How can a small helical protein grip a surface crowded with positive charge? The target, an Activator of Hsp90 ATPase 1 family protein from Actinomycetes, presents arginine-rich strands, with scattered acidic residues and a proline-rich segment nearby. Charged groups that give up their water on binding need suitable partners in return.

Target sequence: MLHGALRQPPQGPRPARPPRPYRGGEPVTRPRPTGLTKDAGYEIGVSRTLPLPPGTLWRYITGPEGLALWLGRDADITPERGSAYRTGDGTTGEVRGYHEGSRIRLTHRPPGSDQESTVQMTVTPRGEKSLLRFHQERLTSGAEREDRRRHWQSVMDEVTGALLPEGNR

The starting design is a 64-residue minibinder: MSLRERLKEFLREYFEKYVGEIEEDTLHEMMYGEGRRFLREYFGVEDEDYMNDVVYDVAVELFR

In silico complex, binder last:
């Protein structure tokens, strides 16, 4: 059973429980692995399609000015799964995924907090444009989720303003 | 067909009907939330980082 505010469609695609998960020609009788969880906690994502090629967006968002906006000042990220990182304001975490040109996934513990979350930044090609998305999960409450929504909206506005002071394309 | 390809096919078949039908942020949140929940529940996947990679691949395909 789901707990937390995972459901967010303005007009829910609320299907009945899906049929068996495999339809491609072989039914799957799945065992339940040890440690399987049905609850992913609270999460939030903010995205915006920007009129920029993915490479241009990637270089900015992973450069020092971009990282300062979405992760923290003076972030020191090694592009290697399992490496630790720290920011100048004291955020710490571990790299969970680093795919050059497409996405960075990190654990995230701000200073003074005993709570860890997971943050992901993605660049998805969309024609000649790019979809920029910030996603945060393993949040602990609806209040925290709403605080993070405002944060990521603000980050997105700052990034957009830095990259696109006037509209183009 | 590999496990990864089966996971992608499932997510694609489930979510493609919503492309252009609901707001894009909402669809992406569903893919990373409910989509991963489906992979956990129906395929027994437990690696959250791996599931995110699968979701990303499907998102690239659906929004190209």
């Amino acid at each position: 059973m789901l707990h937390g505010a995972l459901r967010q469609p303005p007009q829910g695609p609320r299907p009945a429980r899906p049929p068996r998960p495999y339809r491609g020609g072989e039914p799957v009788t799945r065992p339940r692995p040890t440690g399987l969880t049905k609850d992913a906690g609270y999460e939030i994502g903010v995205s915006r399609t920007l009129p920029l090629p993915p490479g241009t967006l990637w270089r900015y968002i992973t450069g020092p000015e971009g990282l300062a906006l979405w992760l923290g000042r003076d972030a020191d990220i090694t592009p290697e799964r399992g490496s630790a990182y720290r920011t100048g304001d004291g955020t710490t975490g571990e790299v969970r995924g680093y795919h050059e040109g497409s996405r960075i996934r990190l654990t995230h513990r701000p200073p003074g907090s005993d709570q860890e979350s997971t943050v992901q930044m993605t660049v998805t090609p969309r024609g000649e444009k790019s979809l920029l998305r910030f996603h945060q999960e393993r949040l602990t409450s609806g209040a925290e989720r709403e605080d993070r929504r405002r944060h990521w909206q603000s980050v997105m506005d700052e990034v957009t303003g830095a990259l696109l002071p006037e509209g183009n394309r | 067909m590999s496990l990864r390809e089966r996971l992608k096919e499932f997510l694609r078949e489930y979510f493609e009907k919503y492309v252009g039908e609901i707001e894009e942020d909402t669809l992406h949140e569903m893919m990373y939330g409910e989509g991963r929940r489906f992979l956990r529940e129906y395929f027994g996947v437990e690696d959250e980082d791996y599931m995110n990679d699968v979701v990303y691949d499907v998102a690239v395909e659906l929004f190209r």

All structures here are computer models, and every effect on binding is predicted from them, not measured. Each round mutates the binder and is compared with the current lead, initially the starting design.

## Round 1: Arg6 and Gly33

What does Arg6→Ala + Gly33→Ala do? In helix 1, Arg6 packs against target Tyr22; in helix 2, Gly33 grazes target Glu43.

The pair is predicted to be advantageous and becomes the current lead. Ala6 makes no lasting contact, and Ala33 only brushes target Thr37 and Glu43. As the binder shifts, its Glu29 gains a hydrogen bond to the backbone of target Gly45. Repositioning or reduced positive charge may help, but neither mutation can be credited alone.

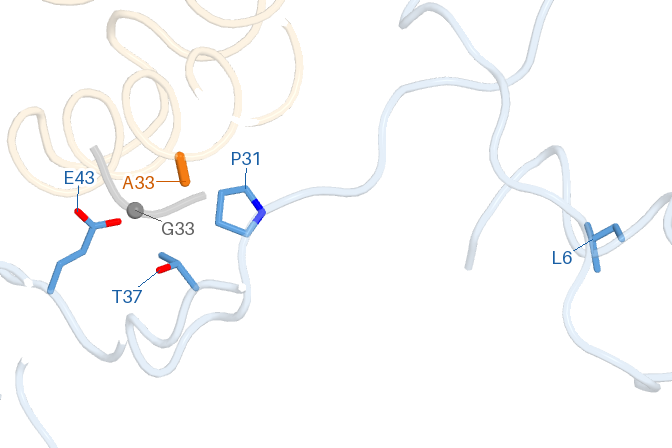
Gly33→Ala near target Thr37 and Glu43, with the old side chain gray, the new one orange and target residues blue. Throughout, dashed lines are the polar contacts of just the one model drawn; the text goes by what most predictions agree on, which may be fewer bonds.

## Round 2: Glu13 and Tyr32

How does Glu13→Asp + Tyr32→His fare? Glu13 lightly touches target Pro21, while Tyr32, in helix 2, rests on target His135.

The combination is predicted to be severely damaging. Asp13 has no steady partner, and His32 merely skims target Arg133. The smaller ring may be unable to replace tyrosine's packing.

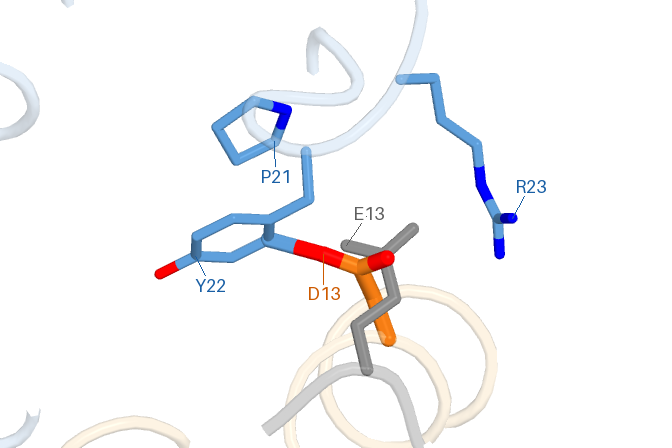
Glu13→Asp beside target Pro21, Tyr22 and Arg23.

## Round 3: Asp25 and Asp53

Can amides replace acids in Asp25→Gln + Asp53→Gln? Asp25, in helix 2, hydrogen-bonds to target Ser47 and forms a salt bridge with target Arg133. Asp53, in helix 3, engages target His99 and Arg103.

This is predicted to be highly damaging, and no reliable binding arrangement emerges. Glutamine is longer and neutral, so lost charge pairing is a plausible cause.

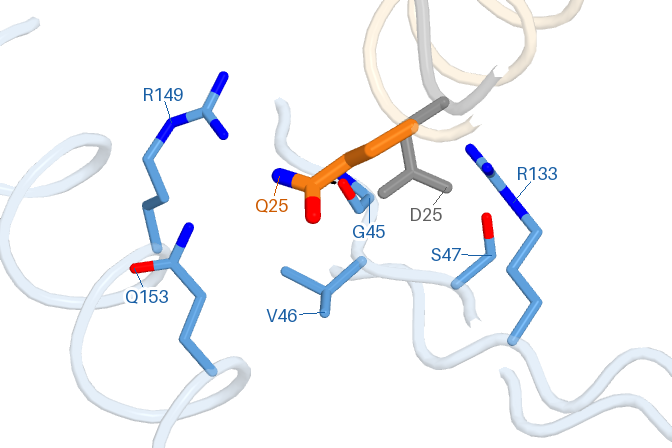
Asp25→Gln near target Val46, Ser47 and Arg133.

## Round 4: Asp25 and Glu29

What about Asp25→Thr + Glu29→Ile? Asp25 holds target Ser47 and Arg133; Glu29 bonds to the target's Gly45 backbone and pairs with its Arg145.

These mutations are predicted to be damaging. Thr25 still hydrogen-bonds to target Ser47 and Arg133, and Ile29 packs on target Glu43 and His135. Those contacts apparently fail to repay the lost salt bridges and backbone bond.

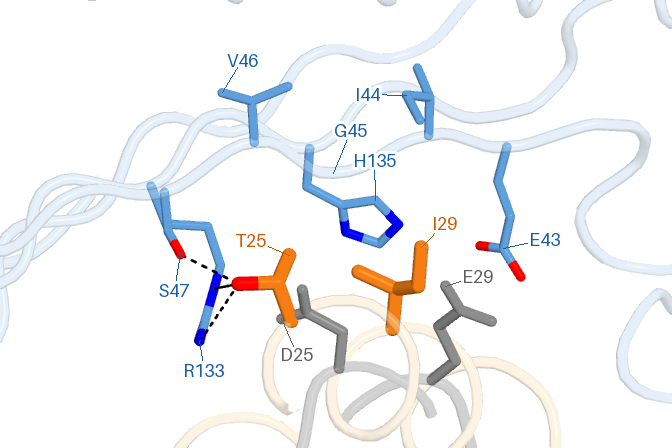
Asp25→Thr + Glu29→Ile among target Glu43, Ser47, Arg133 and His135.

## Round 5: His28 and Arg36

Do lysines suit helix 2 in His28→Lys + Arg36→Lys? His28 lies against target Arg133, and Arg36 pairs with target Asp39 and Glu43.

The exchange is predicted to be very damaging. Lys36 finds target Glu137 instead, while Lys28 sits close to target Arg126 and Arg133, where like charges probably repel.

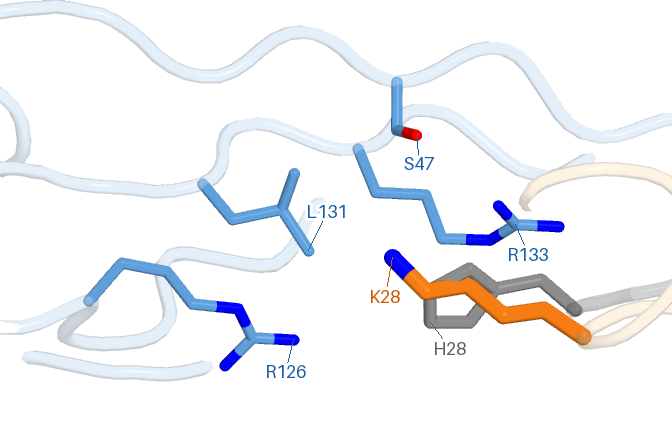
His28→Lys near target Arg126, Leu131 and Arg133.

## Round 6: His28 and Glu29

What follows from His28→Phe + Glu29→His? His28 packs on target Arg133, while Glu29 contacts the target's Ile44, Gly45 and Arg145.

The result is predicted to be strongly damaging. Phe28 keeps the packing and His29 keeps the backbone hydrogen bond, but the salt bridge to target Arg145 disappears. That loss may matter, as may the loosening of binder Tyr56 from target Ser102 and Val123.

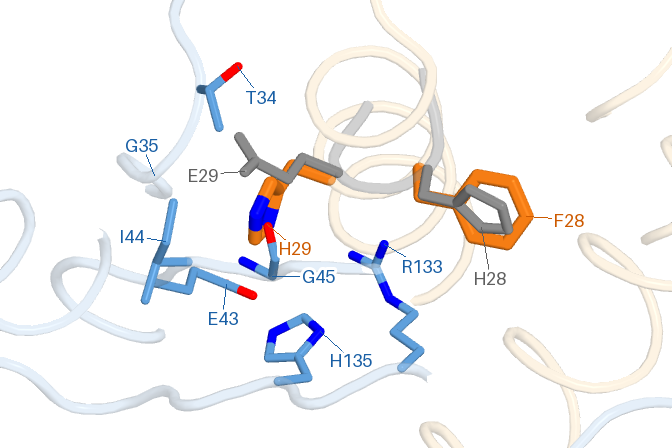
His28→Phe + Glu29→His near target Glu43, Gly45 and Arg133.

## Round 7: Glu41 and Glu48

How does the interface respond to Glu41→Asp + Glu48→Tyr? Glu41, in helix 2, has no regular partner; Glu48, in helix 3, lies near the similarly charged target Asp39.

The pair is predicted to be damaging. Asp41 remains unengaged, while Tyr48 packs on target Ala40 and hydrogen-bonds to target Glu137. These attractive contacts do not explain the decline, though binder Asp49 and Asp53 lose some packing.

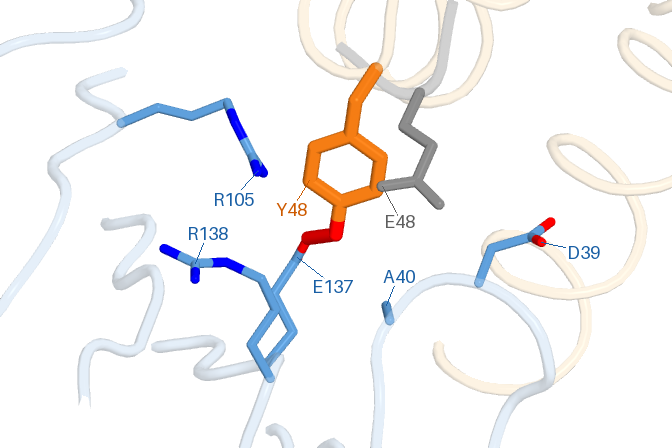
Glu48→Tyr near target Asp39, Ala40 and Glu137.

## Round 8: Glu41 and Tyr56

What happens with Glu41→Met + Tyr56→Glu? Glu41 is unengaged, whereas Tyr56, in helix 3, packs on target Ser102, Arg103 and Thr122 and hydrogen-bonds to target Val123 and Thr124.

The change is predicted to be tolerated, essentially neutral, so the current lead stays. Glu56 still packs on target Arg103 and Thr122, and Met41 reaches target Pro19. Either an acid suits this basic neighborhood or the methionine offsets the ring's loss.

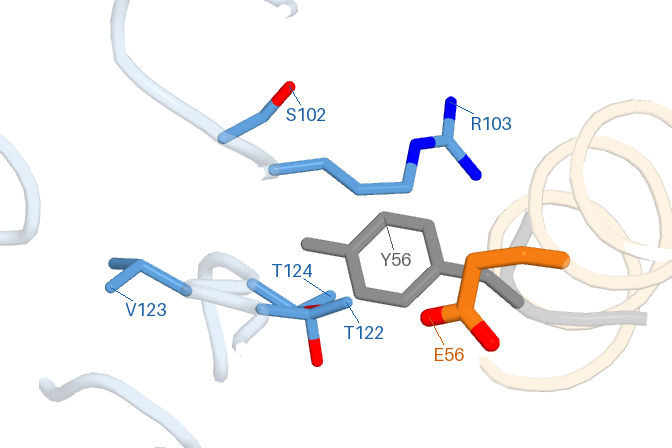
Tyr56→Glu near target Ser102, Arg103 and Thr122.

## Round 9: Asp49 and Asp57

Can helix 3 accept Asp49→Leu + Asp57→Asn? Asp49 forms salt bridges with target Arg81, Arg96 and Arg105, and Asp57 with target Arg103.

The substitutions are predicted to be severely damaging, leaving the binder's placement uncertain. Neither replacement can balance an arginine's charge, which probably undermines this patch.

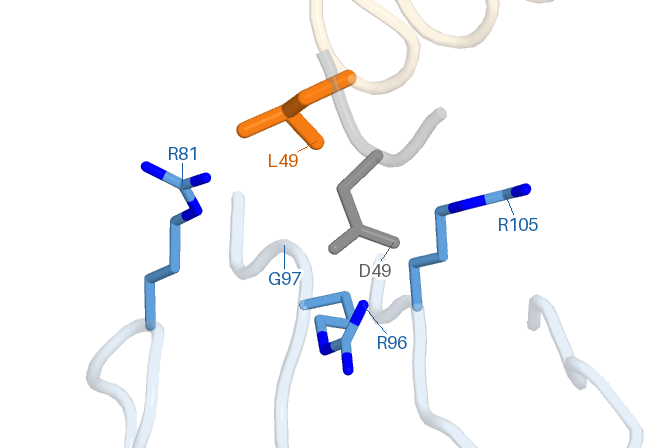
Asp49→Leu near target Arg81, Arg96 and Arg105.

## Round 10: Glu13 and Tyr18

What does Glu13→Met + Tyr18→His do to helix 1? The original residues just graze target Pro21 and Arg30, respectively.

This combination is predicted to be damaging. Met13 settles on target Gly25, and His18 has no lasting contact. Such small local changes explain little; the binder's shift, which costs Asp49 and Asp53 some packing, may contribute.

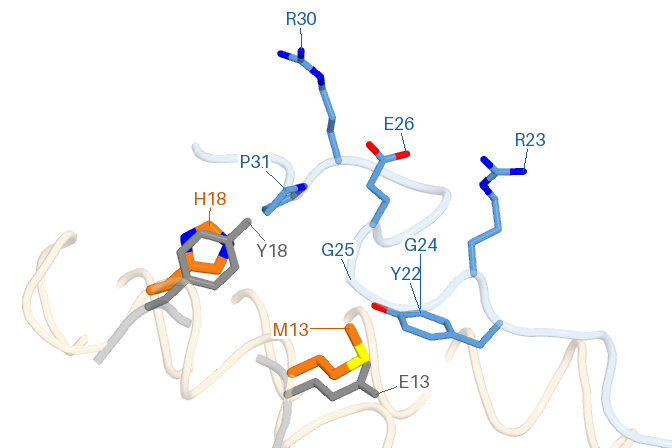
Glu13→Met + Tyr18→His near target Gly25 and Arg30.

## Round 11: Asp53 and Val60

How does Asp53→Gln + Val60→Lys fare? Asp53 bonds to target His99 and Arg103; Val60 rests against target Thr124.

The pair is predicted to be highly damaging, with no trustworthy model of the complex. Removing an acid while adding a base likely mismatches these positive strands.

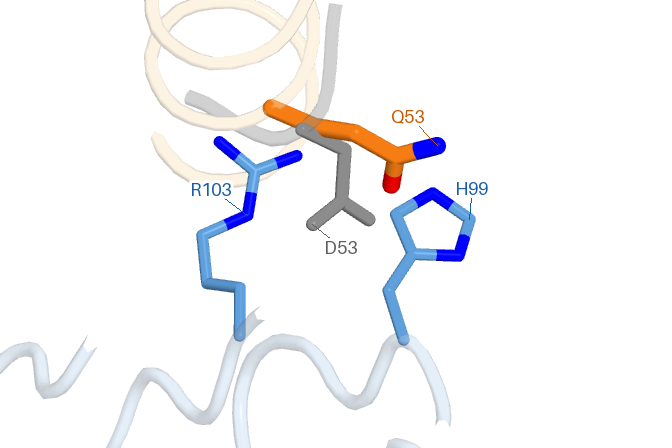
Asp53→Gln beside target His99 and Arg103.

## Round 12: Asp53 and Tyr56

And Asp53→Gln + Tyr56→Asn? Both original residues contact target Arg103, with Tyr56 also reaching target Thr122 through Thr124.

These mutations are predicted to be very damaging. Gln53 offers target Arg103 a hydrogen bond in place of a salt bridge, and Asn56 loses steady contact. Every variant containing Gln53 has fared badly, which implicates it, although it is never tested alone.

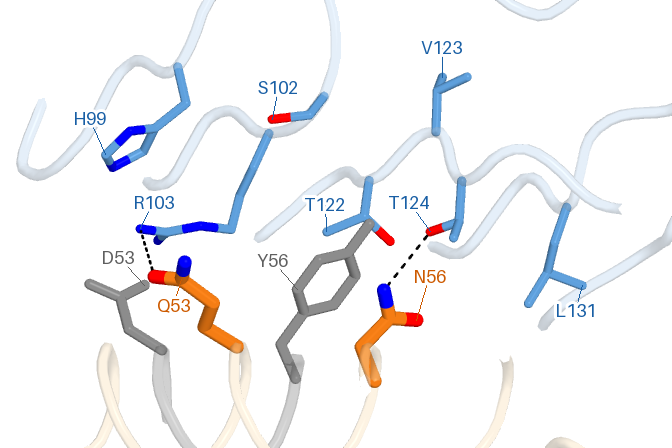
Asp53→Gln + Tyr56→Asn near target His99, Arg103 and Thr122.

## Round 13: Ala33 and Arg37

What comes of Ala33→Gly + Arg37→Glu in helix 2? Ala33 brushes target Thr37 and Glu43, and Arg37 scarcely reaches target Val28.

The change is predicted to be advantageous and becomes the current lead, keeping Ala6 and restoring the original glycine. Gly33 makes the same faint contacts, while Glu37 forms a salt bridge with target Arg32 and packs on target Lys38. Charge reversal beside this basic loop is the likelier explanation, though the glycine could contribute.

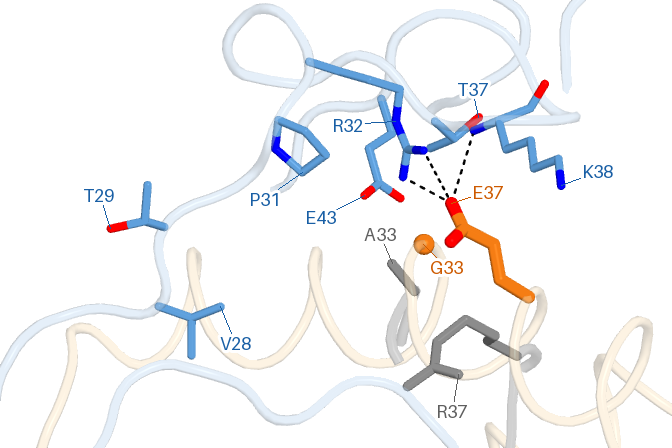
Ala33→Gly + Arg37→Glu near target Arg32, Thr37 and Lys38.

## Round 14: Arg36 and Arg64

What is the effect of Arg36→Ala + Arg64→Ile? Arg36 now pairs with target Glu137, close to target Arg105. The terminal Arg64 skims target Thr124, Pro125 and Arg126.

The pair is predicted to be severely damaging, and no dependable arrangement is found. Losing Arg36's salt bridge is a plausible cause, suggesting that positive charge can be useful opposite an acid.

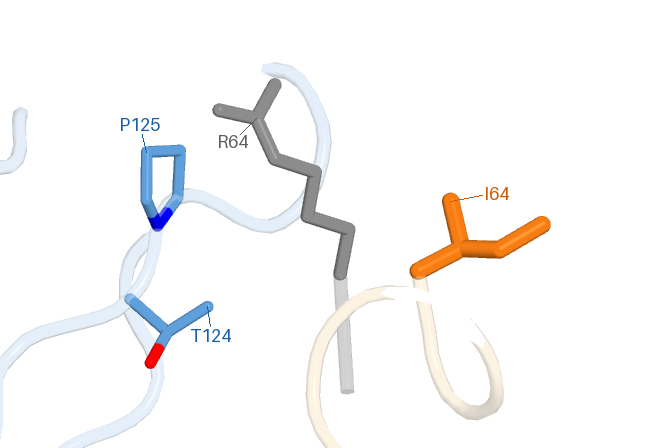
Arg64→Ile beside target Thr124 and Pro125.

## Round 15: His28 and Met30

How does helix 2 take His28→Lys + Met30→Arg? His28 packs on target Arg133 and His135; Met30 hardly touches target Glu43.

This is predicted to be strongly damaging. Lys28 disengages, Arg30 rests on target Pro31, and binder Glu24 and Asp25 lose bonds to target Arg126 and Ser47. Added positive charge may push this stretch away from the strands.

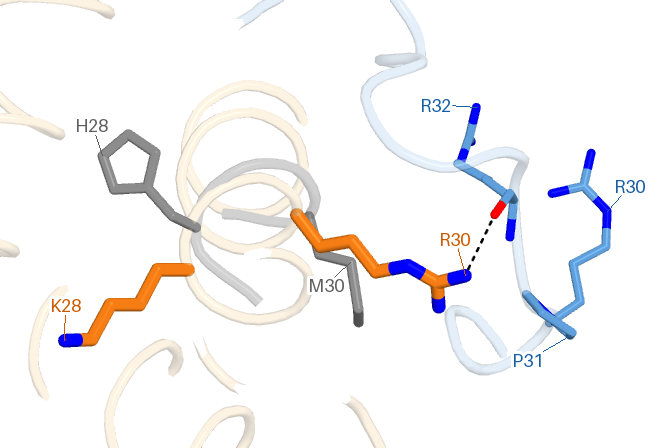
His28→Lys + Met30→Arg with target Arg30, Pro31 and Arg32, the old binder overlaid on the new pose.

## Round 16: Tyr18 and Met30

What about Tyr18→Phe + Met30→Asp? Tyr18 has no steady partner, and Met30 only grazes target Glu43.

The combination is predicted to be damaging. Phe18 packs on target Val28 through Arg30, and Asp30 pairs with target Arg30. However, binder Glu24 loses target Arg126, and binder His28 leaves target Arg133 and His135. The new contacts seem a poor trade for those.

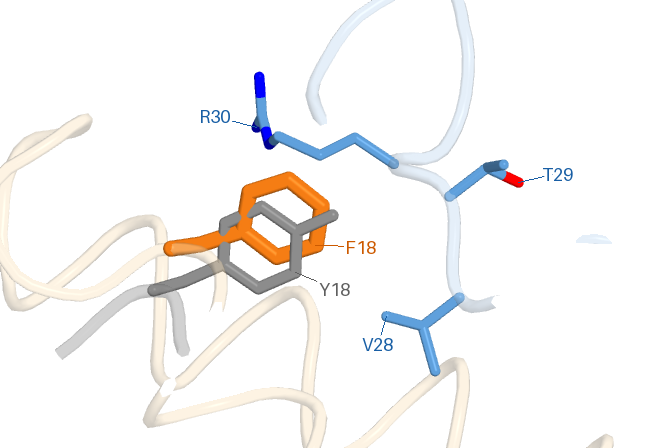
Tyr18→Phe beside target Val28, Thr29 and Arg30, the old binder overlaid on the new pose.

## Round 17: Arg36 and Phe43

What does Arg36→Pro + Phe43→Met do? Arg36 forms a salt bridge with target Glu137, while Phe43, also in helix 2, makes no regular contact.

The mutations are predicted to be highly damaging. The binder adopts a different orientation, with neither new residue engaged. Proline removes the charge pairing and may also distort the helix.

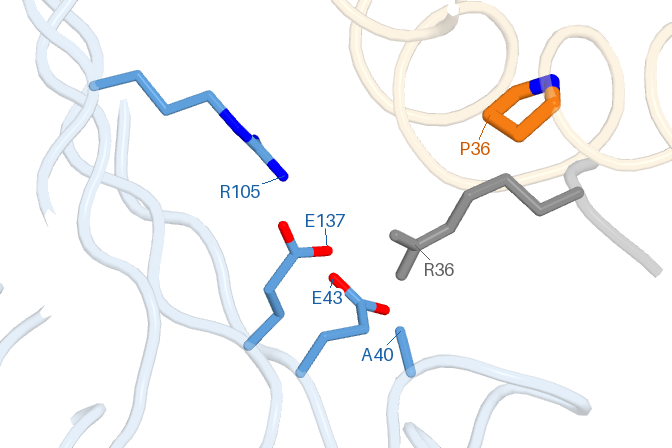
Arg36→Pro near target Glu43, Arg105 and Glu137.

## Round 18: Asp25 and Phe43

How does Asp25→Ile + Phe43→Tyr fare? Asp25 contacts target Val46, Ser47 and Arg133; Phe43 is unengaged.

The pair is predicted to be severely damaging. Tyr43 reaches target Pro19, but Ile25 loses steady contact, and binder Glu24 and His28 lose their partners too. A nonpolar side chain probably cannot replace this acid's bonds.

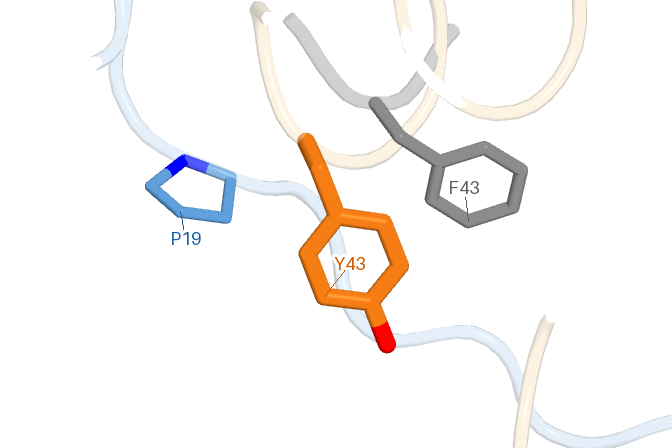
Phe43→Tyr beside target Pro19, the old binder overlaid on the new pose.

## What this target wants

The best design comes from round 13 and differs from the start by Arg6→Ala + Arg37→Glu. It is predicted to be far better than the starting design, and its interface is modelled with confidence.

Final sequence: MSLREALKEFLREYFEKYVGEIEEDTLHEMMYGEGREFLREYFGVEDEDYMNDVVYDVAVELFR

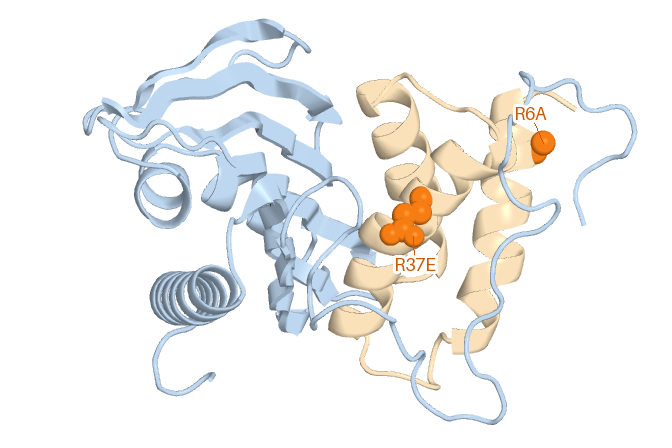
The whole final complex, with the target pale blue, the binder pale orange and side chains that differ from the start as orange spheres.

The predictions favor acids on binder helices 2 and 3 facing the target's arginines: Asp25 at Arg133 and Ser47, Glu29 at Arg145, Glu37 at Arg32, Asp49 at Arg81 and Arg96, and Asp53 at Arg81 and Arg103. Binder Glu24 and Glu48 add salt bridges to target Arg126 and Arg138. Since mutations come in pairs, each individual preference remains an inference.

Between the acids, the models favor binder His28 and Tyr32 packing around target His135, and binder Arg36 opposite target Glu137. Position 56 appears to need a side chain that reaches target Arg103 and Thr122: tyrosine does, as does glutamate when accompanied by Met41.

The predictions argue against neutralizing the central acids, adding positive charge beside target arginines, especially at position 28, and putting proline in helix 2. They also disfavor gaining peripheral contacts at the expense of the binder's hold on the strands.